The target was a transporter from Uliginosibacterium sp.

Target sequence: MRKTSLLLLLSAAFSTVSPVARAGRPMSTDDAGTVGHLHYQIEGWREAANNQHSTTLAPAVGLGDFEIGLEFSKTRAPEGLLMRDHALALKWAPASLSLGPVRFAAKAWHARSRESFEGERASNQENGAIAVATWTLAETISAHLNLGLARNREALRTERVANLALSWAAHPRATLFAEVLHQQYAPSTQATGLRFWAVPDQFALDLTASREAGVKGSRSIGLGFGWYGDF

Starting minibinder sequence: SEEKEKKKKELEEELEWLKEQFKKGRKEYEAEARRLIAMKASGSSGLSAEEIARMVADLNNQFKLFKIEVFNEIAETRALL

Predicted structure:
């Protein structure tokens, strides 16, 4: 069908935004929880790196032990380079999947990206799944692990995914995190950040920073928000 | 003012050259990726699937770095205009 197979590799090669999990903000590493039954969230953020600017919006809803999420992203670079990304994710995090202080979940996603530059177009698709573990190390400290696989639909390879994060609720209104994201055959991403709850449990503001190991000019700064409620 | 206009024209020509270099590099990358896909599909190359996967990964990483470098130079050139 159409002109998609080879061009999918090109879209993946340009992205500086991690194609990995649709995590709860501000981390990209997923935790073993959902937004909650009959709850919703709307998260959004803007990032700048490598003379590129991206804006992302990510709504999600919780139904039982499941969370269904969408992600929409637009990235611009100088001279009219434009990329649009869309993703759909399903997370399953039943409370019964636990062992002592460790909770487990699973997540799967489908993502598409499209790039255009001076009338030339490229597109890409990715499917993936991760197993998630969240370990409560202390009352205010958690560790998160994601292990899984991702496949570019028309690429020659399936890639292993491994993410690790630590989060610290240093204050009732403030959470810090640090994480490392890895997808096979790509540089690892290191990230850190802060979430501040401007309205407890309802509205938060995020500040993040990241870089790709060994990639010159890959430093990224992000500002974001989260809006949370119930039906 | 004539000197400023000559400099501006030189920068605009450099900007168009950088855009052309990106398009040429992308076409070369696409051609090599098609060759690797065909090599895997034929099965007659003598290379394992793992070897071909490493070649694709190297190609992707090289193109990613090329793209970053070119668009950083484009941004610098634009800033001088």

All structures and effects below are computational predictions and may differ from real binding.

## Design 1

Phe71Trp reduced predicted binding. In the binder's second helix, Phe71 lay against target Pro78, Leu81 and Phe117. Tryptophan kept these contacts, reached target Ala77 and hydrogen-bonded to the Pro78 backbone, so the contacts alone did not explain the loss.

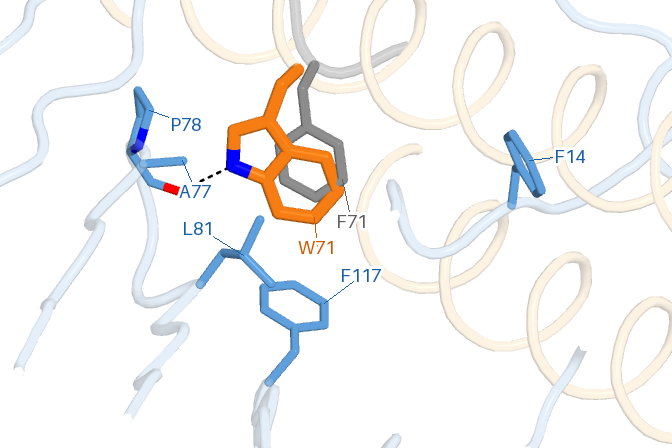
Phe71Trp near target Pro78, Leu81 and Phe117, with the old side chain gray, the new one orange and target residues blue. Throughout, dashed lines are the polar contacts of just the one model drawn; the text counts only contacts that most of the models share.

## Design 2

Phe63His was predicted to bind better and became the current lead. In the second helix, Phe63 had only grazed target Ala13, and histidine made no lasting contact. As the binder shifted, its Asn60 gained a hydrogen bond to the backbone of target Glu154, while its Lys27 lost a salt bridge to target Glu120. Any benefit appeared indirect.

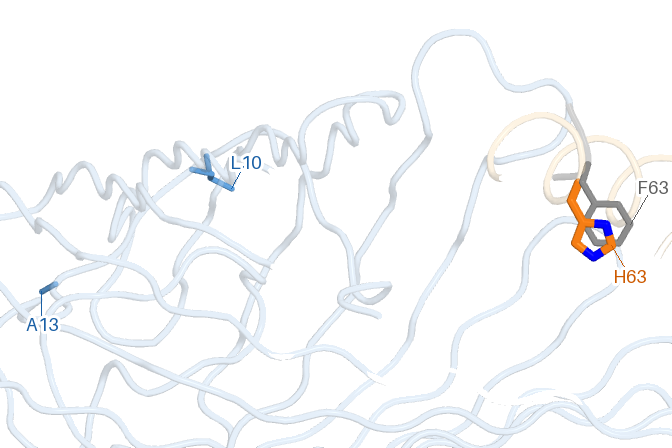
Phe63His near target Leu10 and Ala13.

## Design 3

Lys64Gln/Asn72Gln sharply reduced predicted binding, and the binder could not be placed reliably. Lys64 had formed a salt bridge with target Glu212, and Asn72 a hydrogen bond with target Asn51. Removing the charge or lengthening the amide could have been responsible.

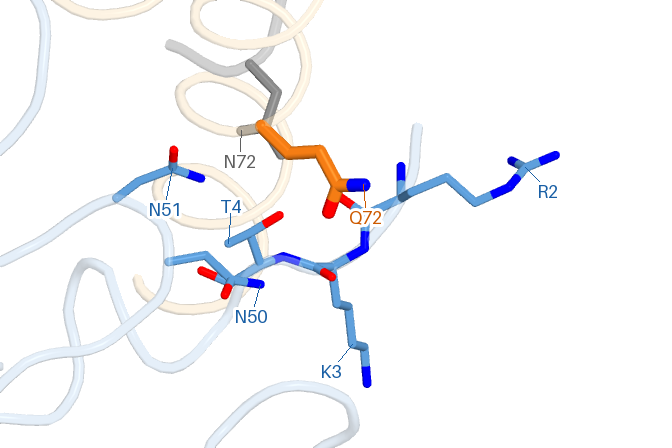
Asn72Gln near target Asn50 and Asn51.

## Design 4

Arg26Glu/Ala49Glu was predicted to be very harmful. In the first helix, Arg26 had paired with target Glu115; glutamate put a negative charge beside that acid, and the binder moved. Position 49 only brushed target Arg157 before and after, making repulsion at position 26 the likelier cause.

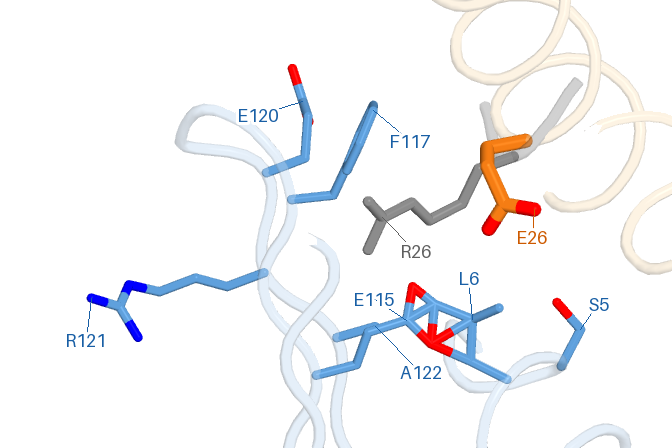
Arg26Glu near target Glu115, Phe117 and Glu120.

## Design 5

Leu15Asp/Glu30Arg/Leu36Phe was predicted to bind far worse, with no dependable placement. Leu15 had rested against target Glu79, while Glu30 and Leu36 had marginal contact with target Ala122 and Leu156, respectively. Aspartate might have repelled Glu79, but the three first-helix substitutions could not be separated.

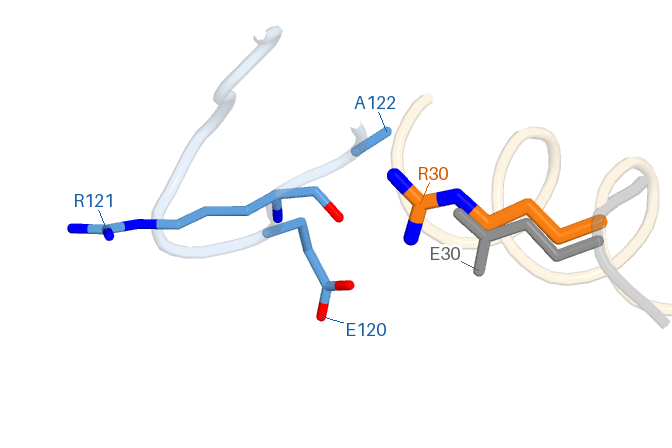
Glu30Arg near target Glu120, Arg121 and Ala122.

## Design 6

Asn72Ala/Arg78Lys left predicted binding essentially unchanged and was not kept. Alanine gave up the hydrogen bond to target Asn51, while lysine preserved the salt bridge to target Glu79. Binder Lys27 also regained its pairing with target Glu120. The Asn72 bond thus seemed dispensable, casting more suspicion on Lys64Gln in Design 3.

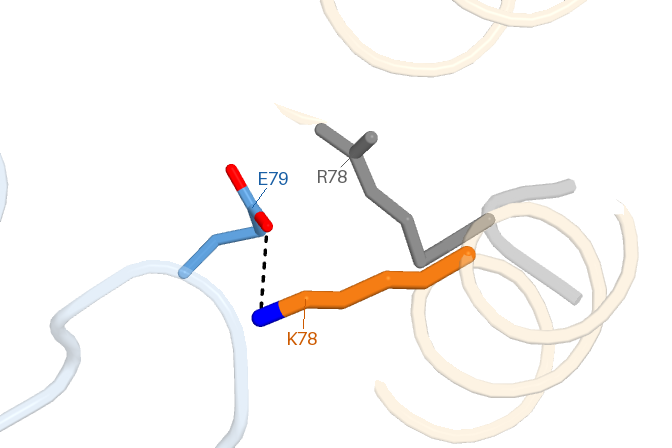
Arg78Lys beside target Glu79.

## Design 7

With Arg26Trp/Glu50Met/Lys67Arg, predicted binding was greatly reduced and the binder's position became uncertain. Arg26 and Lys67 had both paired with target Glu115, while binder Glu50 had formed a salt bridge with target Arg157 and a hydrogen bond with target Tyr185. Arginine preserved the charge at position 67, so the uncharged replacements at 26 and 50 were more plausible causes.

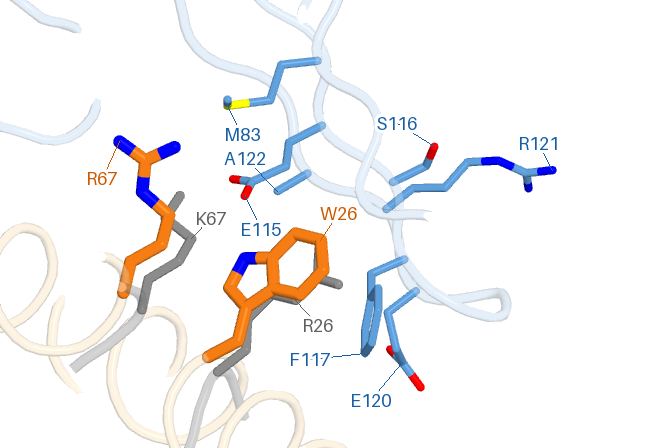
Arg26Trp/Lys67Arg near target Met83, Glu115 and Glu120.

## Design 8

Leu15Pro alone was predicted to be highly harmful, leaving no credible binding arrangement. Proline lacks the backbone NH needed for helical hydrogen bonding, and may have distorted the first helix where leucine had met target Glu79.

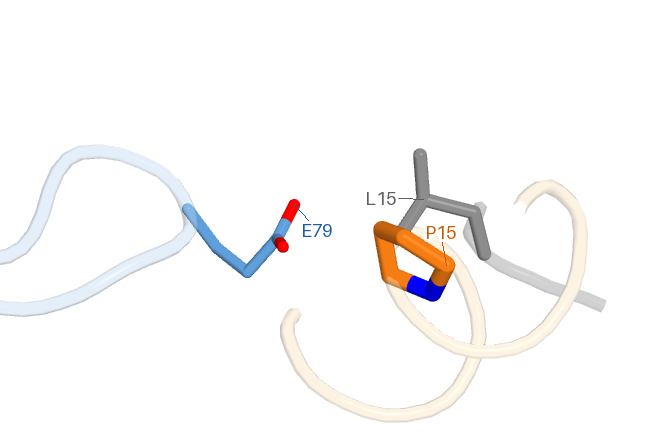
Leu15Pro beside target Glu79.

## Design 9

Arg26Leu/Glu50Gly/Ala75Glu was predicted to bind much worse. Leu26 touched target Glu115 and Glu120 through Ala122 but could not form a salt bridge. Gly50 lost the bonds to target Arg157 and Tyr185 and may have loosened the second helix, while position 75 stayed against target Asn51. The binder shifted toward target Arg153 and lost contacts with Leu156. The added packing apparently did not compensate for these losses.

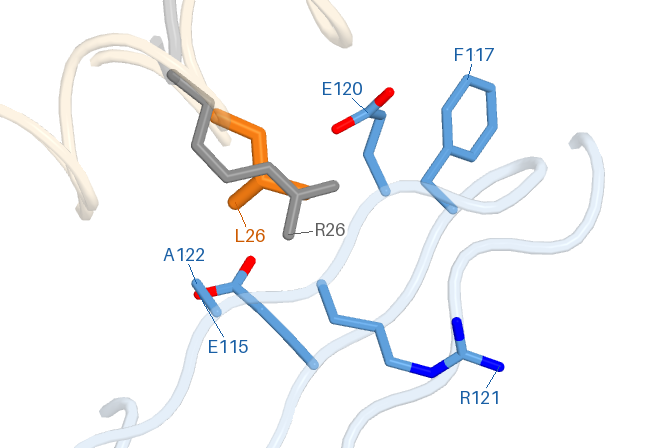
Arg26Leu near target Glu115, Glu120, Arg121 and Ala122.

## Design 10

Asn60Glu/Lys64Arg improved predicted binding, replacing Design 2 as the current lead. Glu60 exchanged a hydrogen bond to the backbone of target Glu154 for a salt bridge with target Arg157, and Arg64 maintained the pairing with target Glu212. Binder Arg26 also reached target Glu120. Better charge matching was a plausible explanation, although neither substitution was tested alone.

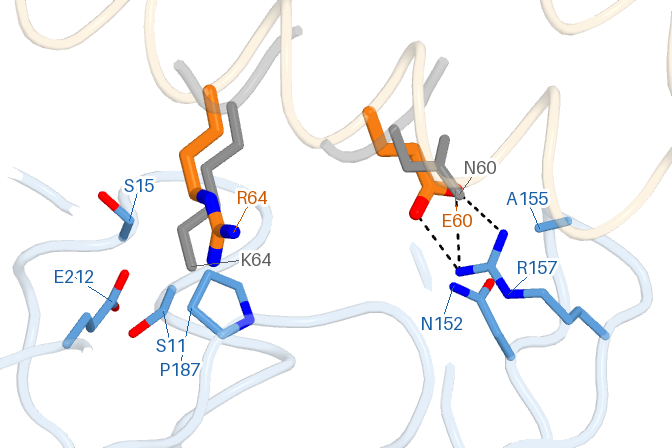
Asn60Glu/Lys64Arg near target Arg157 and Glu212.

## Design 11

Predicted binding fell steeply with Ala57Glu/Glu60Leu/Asn61Gln. Glu57 took over the salt bridge to target Arg157 and added a hydrogen bond to target Tyr185, while Leu60 settled against target Glu154, Ala155 and Tyr185. Gln61 lost asparagine's bond to the Tyr185 backbone, and the shifted binder lost its contacts with target Asn50. An acid at position 57 seemed unable to make up for the other changes.

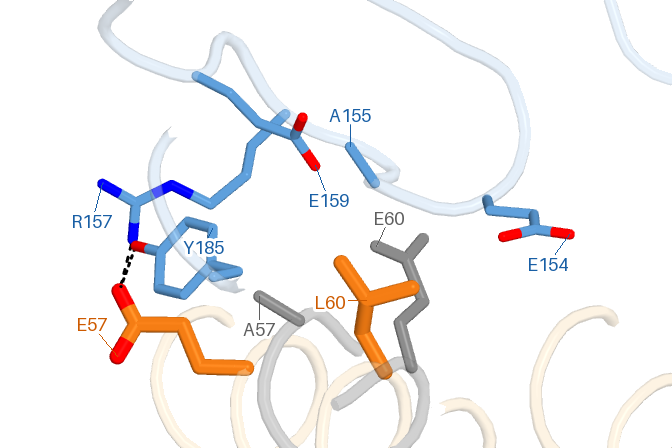
Ala57Glu/Glu60Leu near target Ala155, Arg157 and Tyr185, with the old binder laid onto the new pose.

## Design 12

Leu15Val/Asn61Phe/Leu65Ser was predicted to bind better and was carried forward as the current lead. Val15 sat against target Glu79, which leucine had only skimmed in the previous lead. Phe61 traded the bond to the target Tyr185 backbone for contact with Pro187 and Gly214, while Ser65 gave up contact with target Val215. Proline and glycine offer good surfaces for an aromatic ring, which may have contributed to the gain.

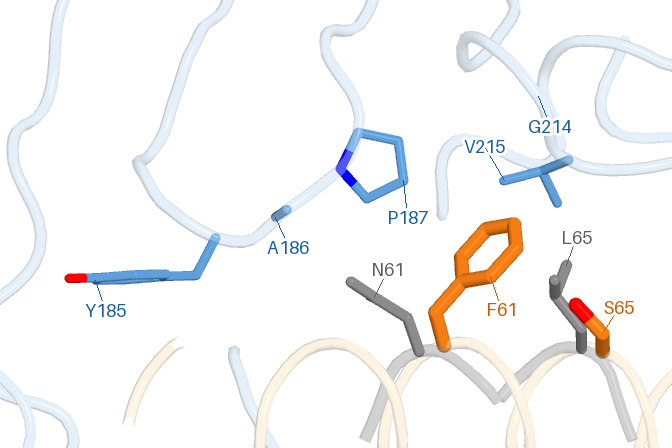
Asn61Phe/Leu65Ser near target Pro187, Gly214 and Val215.

## Design 13

Lys24Glu/Arg26Lys/Phe71Met was predicted to be harmless but was not adopted. Position 24 remained outside the interface. With the binder shifted, Lys26 kept the salt bridge to target Glu120, lost that to Glu115 and hydrogen-bonded to the target Arg121 backbone. Met71 covered the same target Pro78, Leu81 and Phe117 as phenylalanine. Retaining a positive charge at 26 and a nonpolar side chain at 71 appeared sufficient here.

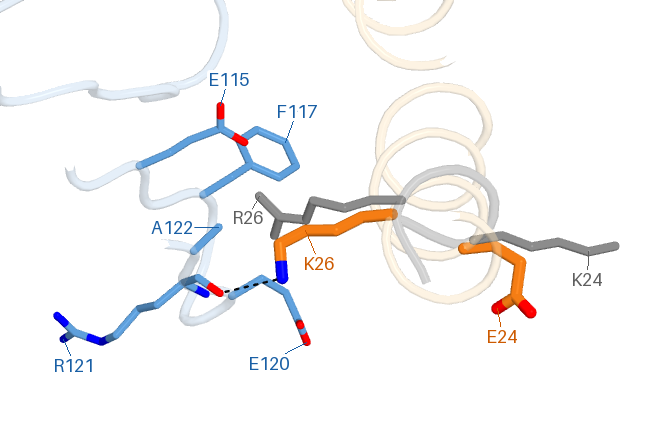
Lys24Glu/Arg26Lys with target Glu115, Glu120 and Arg121.

## Design 14

Val56His/His63Phe made little difference to predicted binding, and the current lead stood. His56 leaned on target Ala155, which valine had scarcely reached, and Phe63 met target Phe14. These gains may have been offset as the binder moved: its Arg26 lost target Glu120, and its Ile37 lost target Ala155 and Leu156.

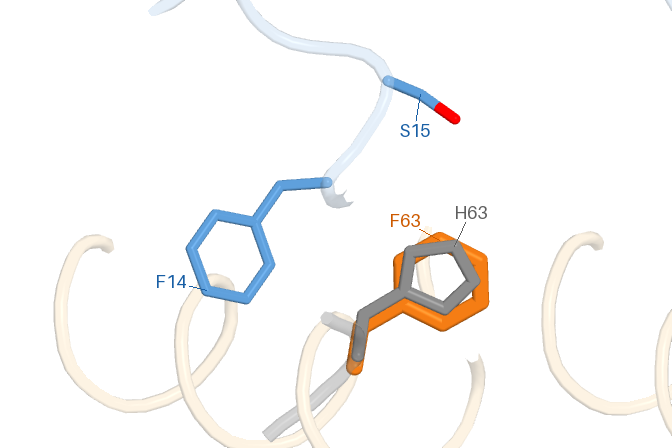
His63Phe near target Phe14 and Ser15.

## Design 15

Predicted binding was also about unchanged with His63Phe/Ser65Leu, which was not retained. Phe63 made no persistent contact, and Leu65 recovered target Val215, while binder Glu50 parted from target Tyr185. Because both reversions were tolerated together, histidine's earlier benefit seemed to depend on context, and Ser65 was unlikely to explain the gain in Design 12.

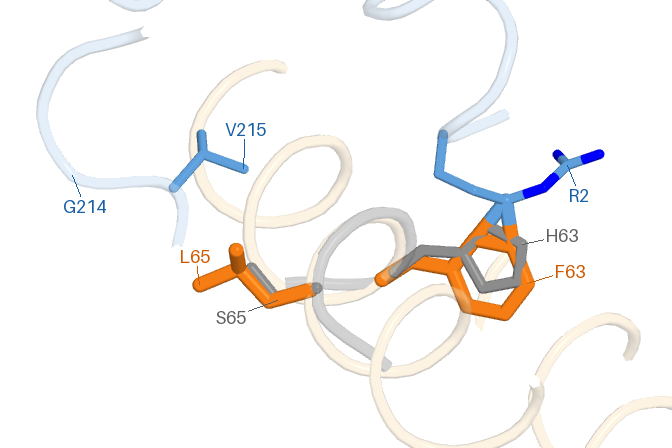
His63Phe/Ser65Leu near target Arg2, Gly214 and Val215.

## Design 16

Glu50Asp/Glu60Ser was predicted to be strongly harmful. Aspartate kept the charge at binder position 50 but lost the hydrogen bond and packing with target Tyr185, probably because it was shorter. Ser60 lost the salt bridge to target Arg157, and the binder shifted. Both glutamates had gripped the same target region, and either loss could have dominated.

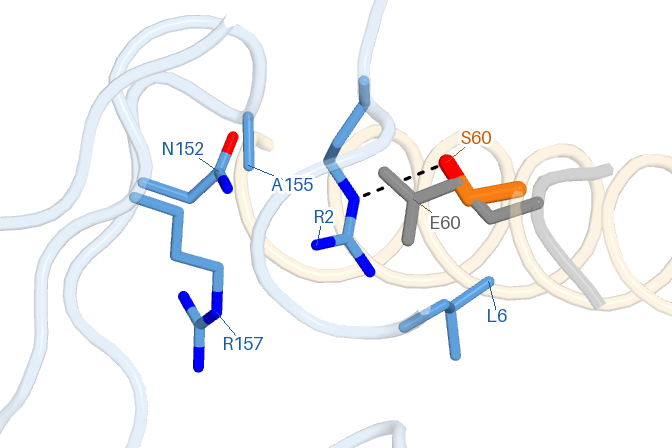
Glu60Ser near target Ala155 and Arg157.

## Design 17

Arg64Phe/Phe71Tyr greatly reduced predicted binding, and no trustworthy complex emerged. Phenylalanine could not replace the salt bridge from Arg64 to target Glu212, while tyrosine added a hydroxyl to the ring that had lain against the nonpolar target Pro78, Leu81 and Phe117. The lost charge echoed Design 3, although either substitution could have contributed.

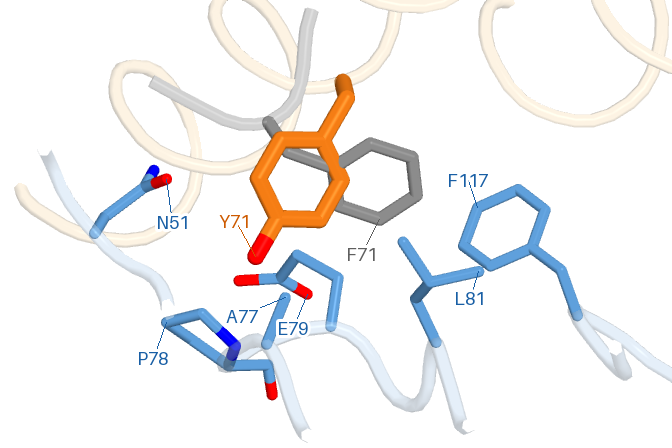
Phe71Tyr near target Pro78, Leu81 and Phe117.

## Final design and target preferences

Design 12 was the best overall, carrying Leu15Val/Asn60Glu/Asn61Phe/Phe63His/Lys64Arg/Leu65Ser. It was predicted to bind far better than the starting binder, with a confidently modelled interface.

Final sequence: SEEKEKKKKELEEEVEWLKEQFKKGRKEYEAEARRLIAMKASGSSGLSAEEIARMVADLEFQHRSFKIEVFNEIAETRALL

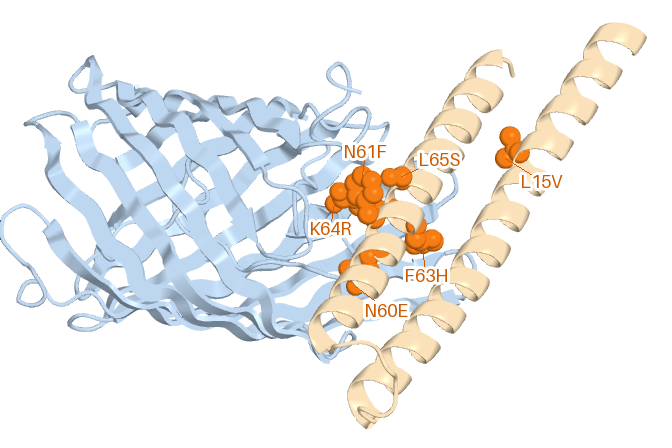
The final complex, with the target pale blue, the binder pale orange and side chains that differ from the start as orange spheres.

The predictions favored positive binder side chains facing the target's acids: arginine or lysine at 26 for Glu115 and Glu120, at 64 for Glu212, and at 78 for Glu79. Binder Lys19, Lys23 and Lys67 supplied further salt bridges to target Glu79, Glu118 and Glu115. Around target Arg157 and Tyr185, the preference reversed, favoring glutamate at binder positions 60 and 50.

Nonpolar contacts completed the predicted interface. Phenylalanine or methionine at binder position 71 suited target Pro78, Leu81 and Phe117, supported by binder Phe22, while binder Phe61 covered target Pro187 and Gly214. Binder positions 24, 56, 63, 65 and 72 tolerated some variation.

The predictions argued most directly against proline at 15 and tryptophan at 71, each tested alone. Combined substitutions also disfavored removing the positive charge at 26 or 64, or replacing the glutamate at 50 or 60. Extra contacts alone did not reliably improve predicted binding.